Design review: a minibinder for an Acidithiobacillus DUF1376 protein

Target, a DUF1376 domain-containing protein from Acidithiobacillus: MIPIEPYLTELSAIDPPIPLGTDLRCERWFNLDIVSLQNSEFIHTANPAEFMAGFLLWTRSFHQVPADSLPNNEAILSKLAGGYNYQSASWKKIRTMALHGWALCSDNRLYHPMVTDAILEILHPTGKRGRK

Starting design, a 70-residue minibinder: MIKKLYEALKKRDFDEARKVLKKMIKKGISPEEIFFLLFLYALEVAKEEGQKKGNFWVLQEALDVIEKYN

Folding the sequences together gives this model.
Amino acid sequence: MIPIEPYLTELSAIDPPIPLGTDLRCERWFNLDIVSLQNSEFIHTANPAEFMAGFLLWTRSFHQVPADSLPNNEAILSKLAGGYNYQSASWKKIRTMALHGWALCSDNRLYHPMVTDAILEILHPTGKRGRK
Amino acid sequence: MIKKLYEALKKRDFDEARKVLKKMIKKGISPEEIFFLLFLYALEVAKEEGQKKGNFWVLQEALDVIEKYN
Repeated sequence: MIPIEPYLTELSAIDPPIPLGTDLRCERWFNLDIVSLQNSEFIHTANPAEFMAGFLLWTRSFHQVPADSLPNNEAILSKLAGGYNYQSASWKKIRTMALHGWALCSDNRLYHPMVTDAILEILHPTGKRGRK
Repeated sequence: MIKKLYEALKKRDFDEARKVLKKMIKKGISPEEIFFLLFLYALEVAKEEGQKKGNFWVLQEALDVIEKYN
């Protein structure tokens, strides 16, 4: 039985930025903005373990449904971040930085704006995504 | 040494990539540090080439090699 341990417990009214059911599992690549990465607090503050965990979460969210999303379940998040045990000291030490920038939405899933932008570009490559 | 790893992964020469990875680990560089250094190198290459977007597929390949190495 997989434990149900939510990472974030506060309610969220924020609409998910990706349409429900978006499935990009047939896609192999997405692009990250070089300027955003260079200026991000994450790459300037994360240690190597935190960075690797964060990068894994970015790339593994690409193949979740909906794309971009991560479950609000710490046992699952820790495994996606690199096979961690969610109760371990090693996970607890890195989890805040590994999950840096992920925001809880009203569907009780986590979304990251950098991954969101990359996915919206796939969905609307000629700029059709501009105004919501 | 990071350059050699990056180029091996870019060419999909995984035997060479594993050799370089093993050598770096023997020198005391952790797998996490190797991954971070590889990211920084890939970022610098993208900047020098004037790219605004990077898919970092070389890093995704590196994850497979690193995980199999333990």

The target site combined a largely nonpolar helical face (I34, L37, Q38, I43, P48, A49, F51, M52, F55, L56, T59), a short strand (N31, L32, D33) and loop residues (R28, W29, F30, A46). The binder covered it with its third and fourth helices and the strand between them. All structures and binding effects here were predicted; none were measured.

Each variant was compared with the current lead, initially the starting design. Replacements always refer to the binder.

Variant 1. With W57R, engagement with the target was predicted to be impaired. W57, in the fourth helix, had rested against target W29, and with arginine there the complex could not be placed reliably. Losing a broad aromatic contact was a plausible cause.

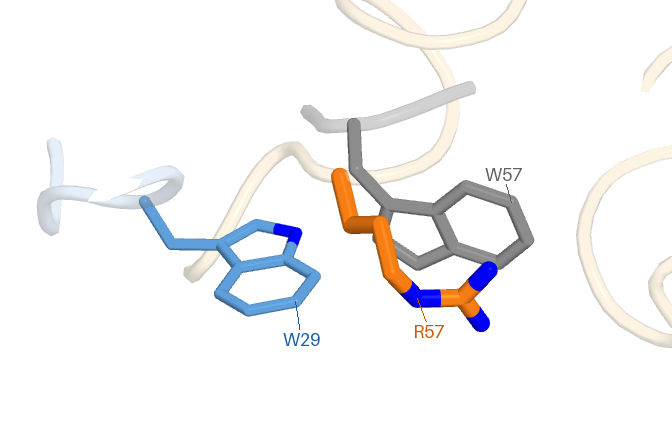
W57R beside target W29, with the old side chain gray, the new one orange and target residues blue, as in all close-ups. Dashes in these pictures mark polar contacts in a single prediction; the discussion ignores those that don't recur across predictions.

Variant 2. According to the prediction, F39Y+Q51P+K52Y+N55D bound far worse than the current lead. In the third helix, F39 had lain against target L37, I43 and F51, an oily setting for a hydroxyl. Loop residue K52 had hydrogen-bonded to target I34, backbone to backbone, while Q51 grazed I34 and strand residue N55 grazed target F30 and N31. No dependable binding mode remained, and no single replacement could be blamed.

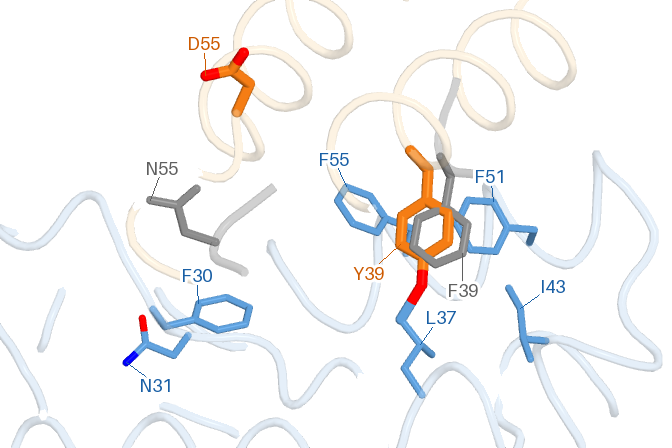
F39Y and N55D with target F30, N31, L37, I43, F51 and F55.

Variant 3. The L59V variant, modelled with the target, was seemingly a weaker binder. L59 had reached from the fourth helix to target F55, and the new arrangement was uncertain. Valine, shorter and less suited to helices, may have filled that space poorly.

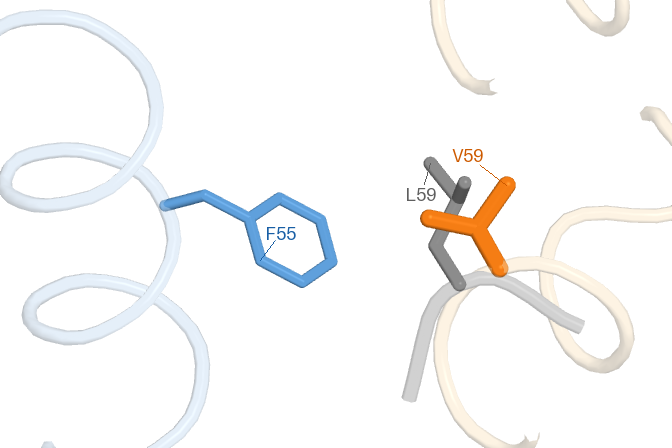
L59V beside target F55.

Variant 4. Once F35L+F36Q+Q51E+L63K was made, the predicted interaction was severely undermined. Binder F35 had covered target F51, M52 and F55, F36 had met P48 and F51, and L63 had met F55 and L56; Q51 had been peripheral. The model found no convincing fit. Stripping aromatic rings and adding polar groups along this nonpolar face was the likely cost, though the replacements were not separated.

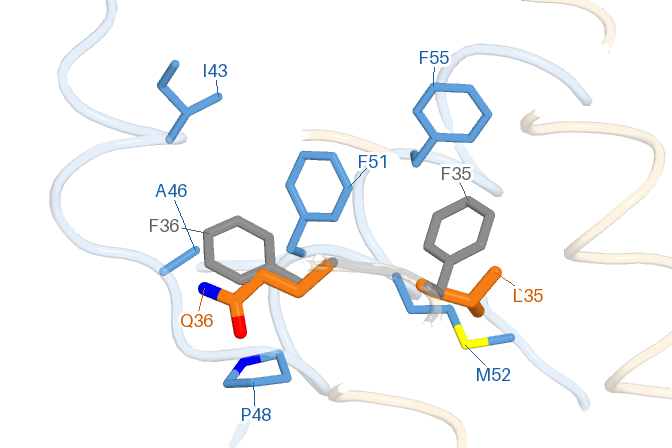
F36Q and F35L, laid onto the earlier design's pose, with target I43, A46, P48, F51, M52 and F55.

Variant 5. F36Y was predicted to weaken binding. Tyrosine kept the contacts with target P48 and F51. Elsewhere, binder Q60 gained a hydrogen bond to the backbone of target R28, and binder F56 lost touch with target I34. The hydroxyl may have been unwelcome in nonpolar surroundings, but the contacts did not settle this.

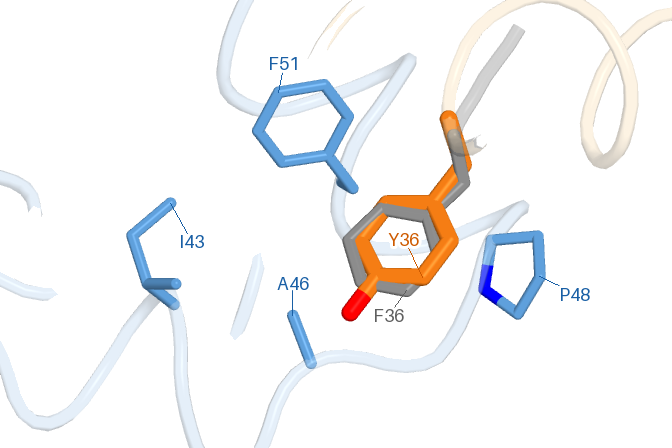
F36Y with target I43, A46, P48 and F51.

Variant 6. With A46L, engagement was predicted to be enhanced. Both side chains touched target I34 from the third helix, and the larger leucine probably buried more of its hydrophobic surface. This variant became the current lead.

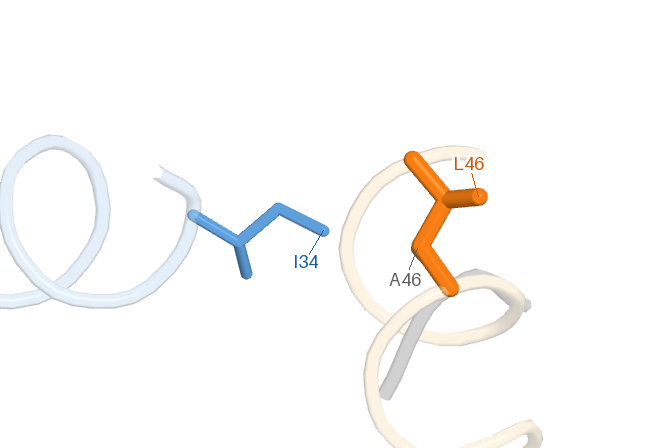
A46L beside target I34.

Variant 7. According to the prediction, K47S+K53I+G54L+W57R bound far worse than the current lead. S47 hydrogen-bonded to target Q38, where lysine had simply leaned. I53 retained target N31 but not L32, L54 kept the backbone bond to L32 and added I34 and L37, and R57 stayed against W29. Meanwhile, binder N55 lost target W29 and its bond to N31, and binder F56 shifted from target L37 to F30 and T59. The new contacts apparently did not pay for this rearrangement.

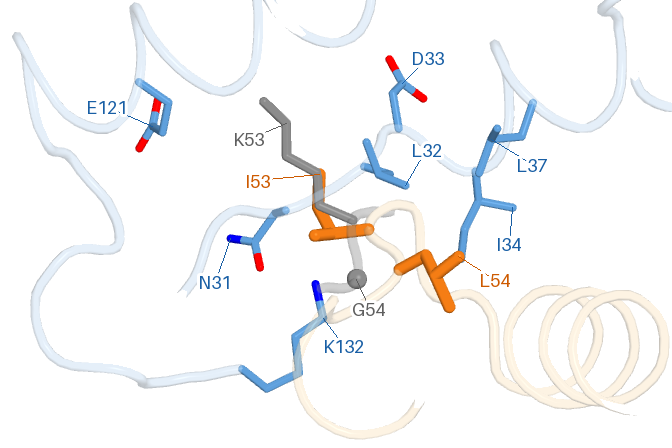
K53I and G54L with target N31, L32, D33, I34, L37, E121 and K132.

Variant 8. The modelled L59R variant was seemingly a much weaker binder. Leucine's contact with target F55 gave way to a complex with no trustworthy geometry. Together with the valine result, this suggested that the position needed both leucine's reach and its nonpolar character.

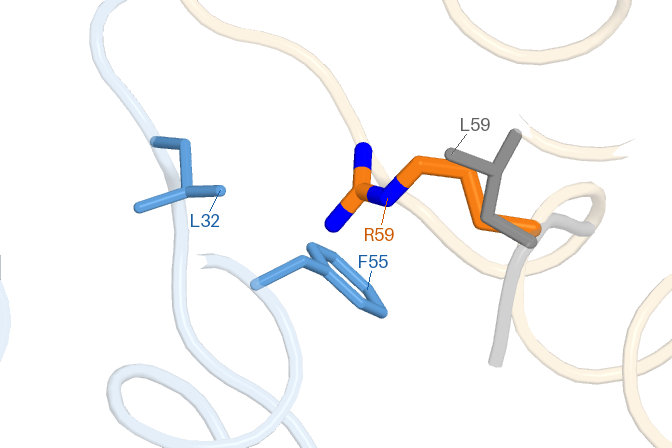
L59R with target L32 and F55.

Variant 9. Once K53Q was made, the predicted interaction was roughly preserved. Lysine had touched target N31 and L32, and glutamine touched only N31. The positive charge on this strand residue therefore seemed dispensable. K53 stayed in the current lead.

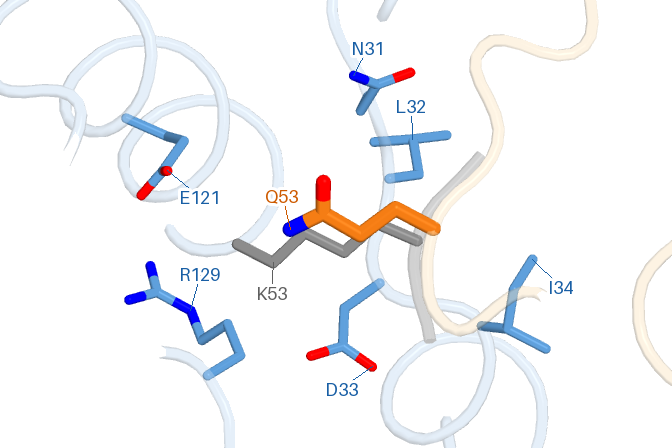
K53Q with target N31, L32, D33, I34, E121 and R129.

Variant 10. F36W was predicted to leave binding about the same. Tryptophan kept target P48 and F51 and reached I43, while binder K53 lost target N31. The room for a larger ring suggested that tyrosine's difficulty had not been size alone. F36 was retained.

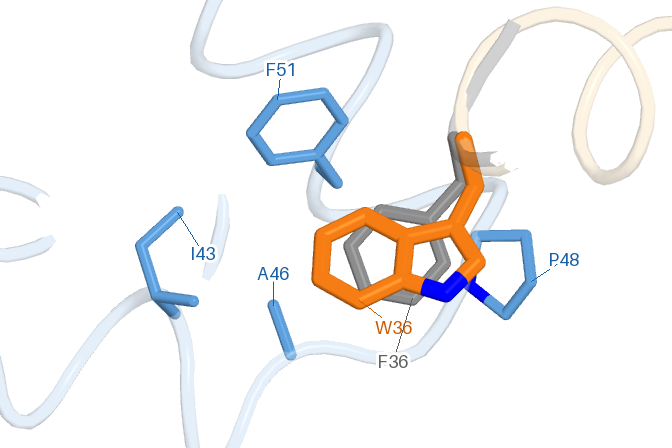
F36W with target I43, A46, P48 and F51.

Variant 11. With E61D, predicted engagement was essentially preserved. Neither acid made a lasting target contact from the fourth helix, which fitted the neutral result. Binder K47 gained a contact with target I34 and a hydrogen bond to Q38, without evident benefit. E61 was kept.

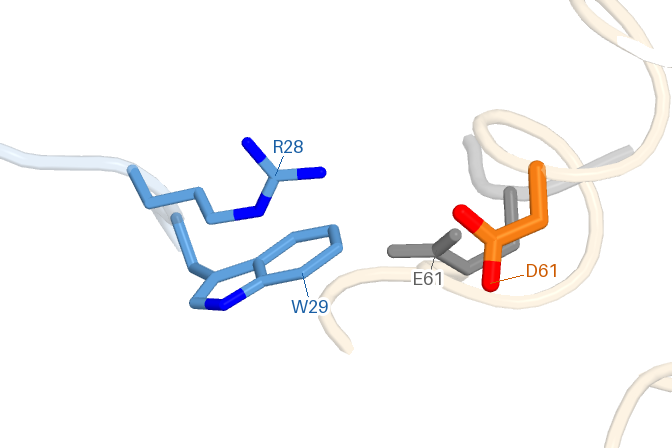
E61D with target R28 and W29.

Variant 12. According to the prediction, G54L bound worse than the current lead. Leucine preserved the backbone bond to target L32 and added a contact with L37. However, binder N55 traded its backbone bond to target N31 for a different hydrogen bond to that residue, and binder Q60 lost target W29. The added bulk may have crowded binder F56, which also used L37.

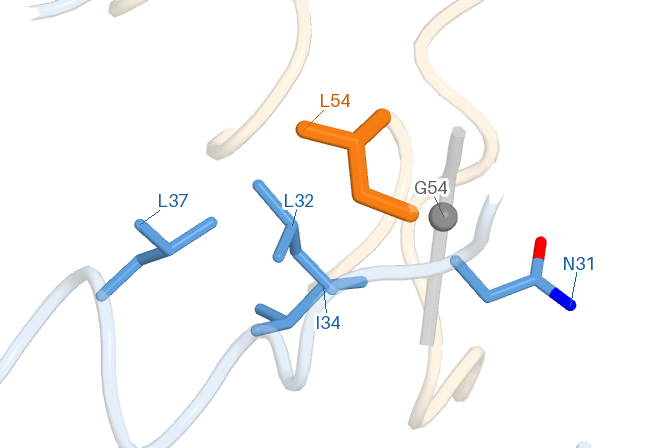
G54L with target N31, L32, I34 and L37.

Variant 13. The modelled E32I+F39Y+K53N+Q60Y variant was seemingly a far weaker binder. Binder E32 had met target P48, A49 and M52, F39 had met L37, I43 and F51, K53 had met N31 and L32, and Q60 had met W29 and T59. How the variant would dock was unresolved. F39Y, shared with variant 2, was a suspect but was never tested alone.

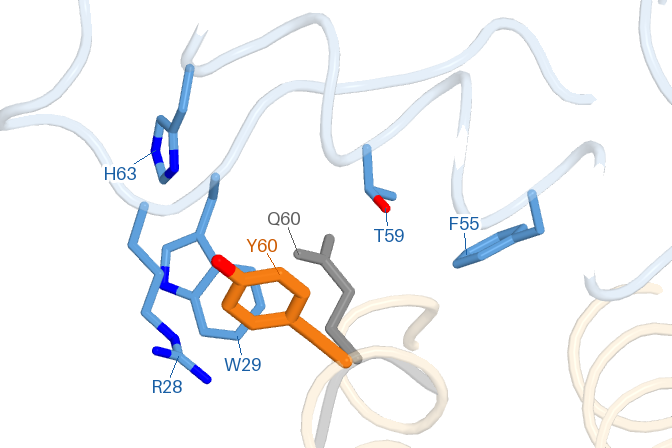
Q60Y, laid onto the earlier design's pose, with target R28, W29, F55, T59 and H63.

Variant 14. Once N55S was made, the predicted interaction was strengthened. Serine, like asparagine, touched target W29 and bonded through its backbone to N31, so the contacts did not explain the gain. Serine may have suited the junction of the strand and fourth helix. The current lead now carried A46L+N55S.

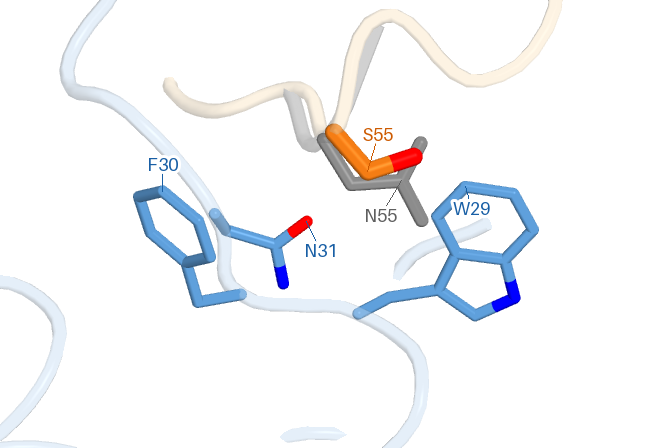
N55S with target W29, F30 and N31.

Variant 15. F56T was predicted to weaken binding. At the start of the fourth helix, phenylalanine had contacted target L32, L37 and F55. Threonine kept L32 and F55, touched F30, and bonded to the F30 backbone through both its backbone and its hydroxyl, but gave up L37. Binder L63 gained target F55, and binder E33 lost target P48. The new bonds apparently did not offset the space vacated by the ring.

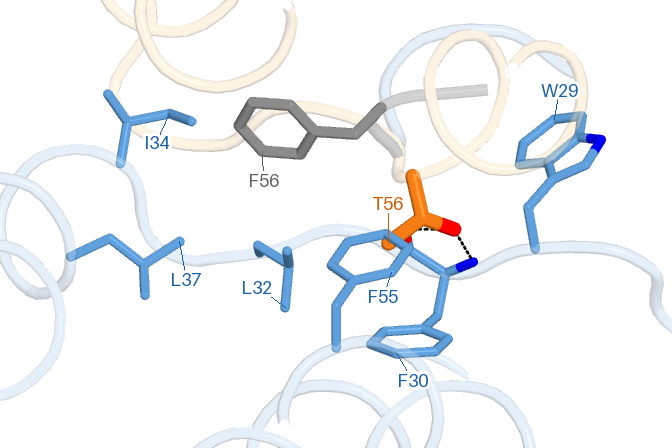
F56T with target W29, F30, L32, I34, L37 and F55.

Variant 16. With W57R, now on the A46L+N55S background, predicted engagement was greatly impaired. Tryptophan's contact with target W29 was again exchanged for an ill-defined complex. Arginine alone seemed a poor substitute for the ring.

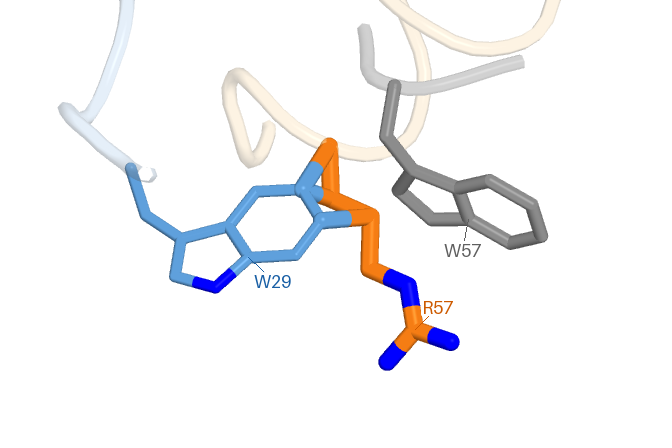
W57R beside target W29.

Variant 17. According to the prediction, K53I+G54L+F56T+W57R bound better than the current lead. I53 kept target N31 but not L32, and L54 held the L32 backbone bond while reaching L37. T56 gave up L37, bonded to the F30 backbone and touched F30, L32, F55 and T59; R57 lay against W29. Binder L43 gained target L37 and L63 gained F55, although S55 lost W29 and N31. G54L, F56T and W57R had each been unfavorable alone, so the benefit appeared to depend on context. Plausibly, leucine filled space freed by the smaller threonine, which variant 7 had lacked, though those variants also differed at positions 47 and 55. All four replacements entered the current lead.

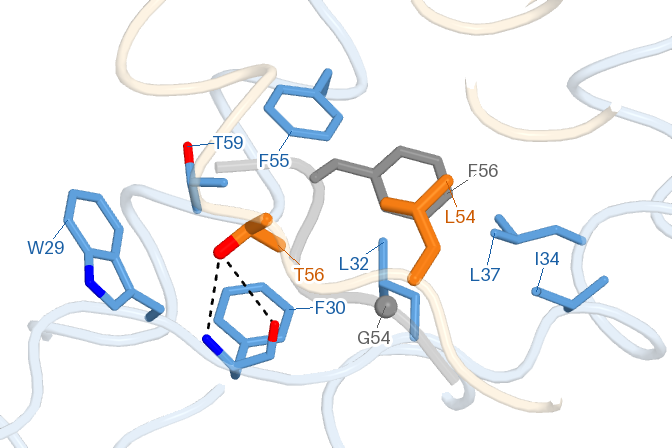
F56T and G54L with target W29, F30, L32, I34, L37, F55 and T59.

Variant 18. The modelled Q60L variant was seemingly little different as a binder. Glutamine had touched target W29, F55 and T59, and leucine kept F55 and T59. Greater hydrophobicity may have balanced the loss of W29. Q60 was retained.

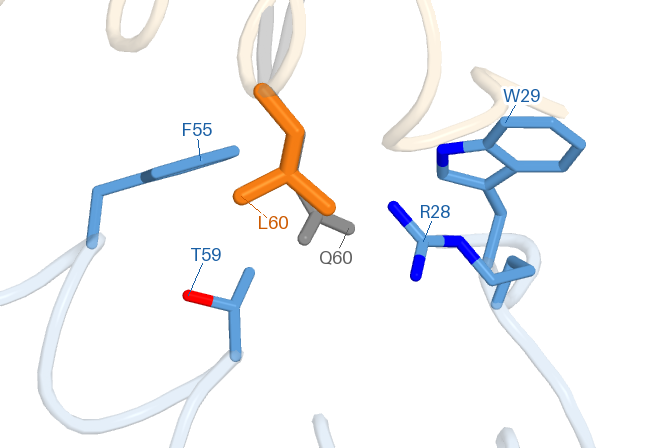
Q60L with target R28, W29, F55 and T59.

The best design overall was variant 17, carrying A46L+K53I+G54L+N55S+F56T+W57R. It was predicted to bind far better than the starting design, with a confidently modelled interface.

Final design: MIKKLYEALKKRDFDEARKVLKKMIKKGISPEEIFFLLFLYALEVLKEEGQKILSTRVLQEALDVIEKYN

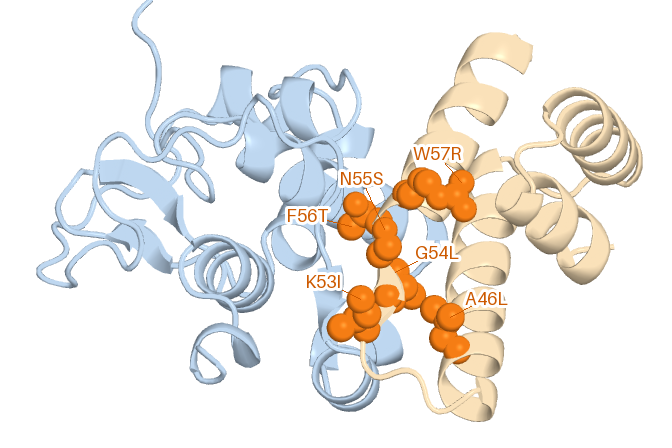
The whole final complex, with the target pale blue, the binder pale orange and side chains that differ from the start as orange spheres.

The predictions favored nonpolar coverage of the target's helical face: binder F35, F36 and F39 around target F51, L59 and L63 against F55, and L43 and L46 against I34. Position 36 accepted phenylalanine or tryptophan, whereas position 59 preferred leucine to both alternatives tried. Along the target's strand and flanking residues, the favored design made backbone bonds from binder positions 52, 54 and 56 to I34, L32 and F30. It combined a small residue at 55 with a leucine at 54 to cover L37 and a threonine at 56 to bond to F30. Positions 53, 60 and 61 tolerated some change, and binder R12 near target R28 remained an untested possible repulsion.

The predictions argued against tyrosine at 36, valine or arginine at 59, and multiple polar replacements across the nonpolar face. They also disfavored G54L, F56T or W57R alone; these were favored only as a set, together with K53I.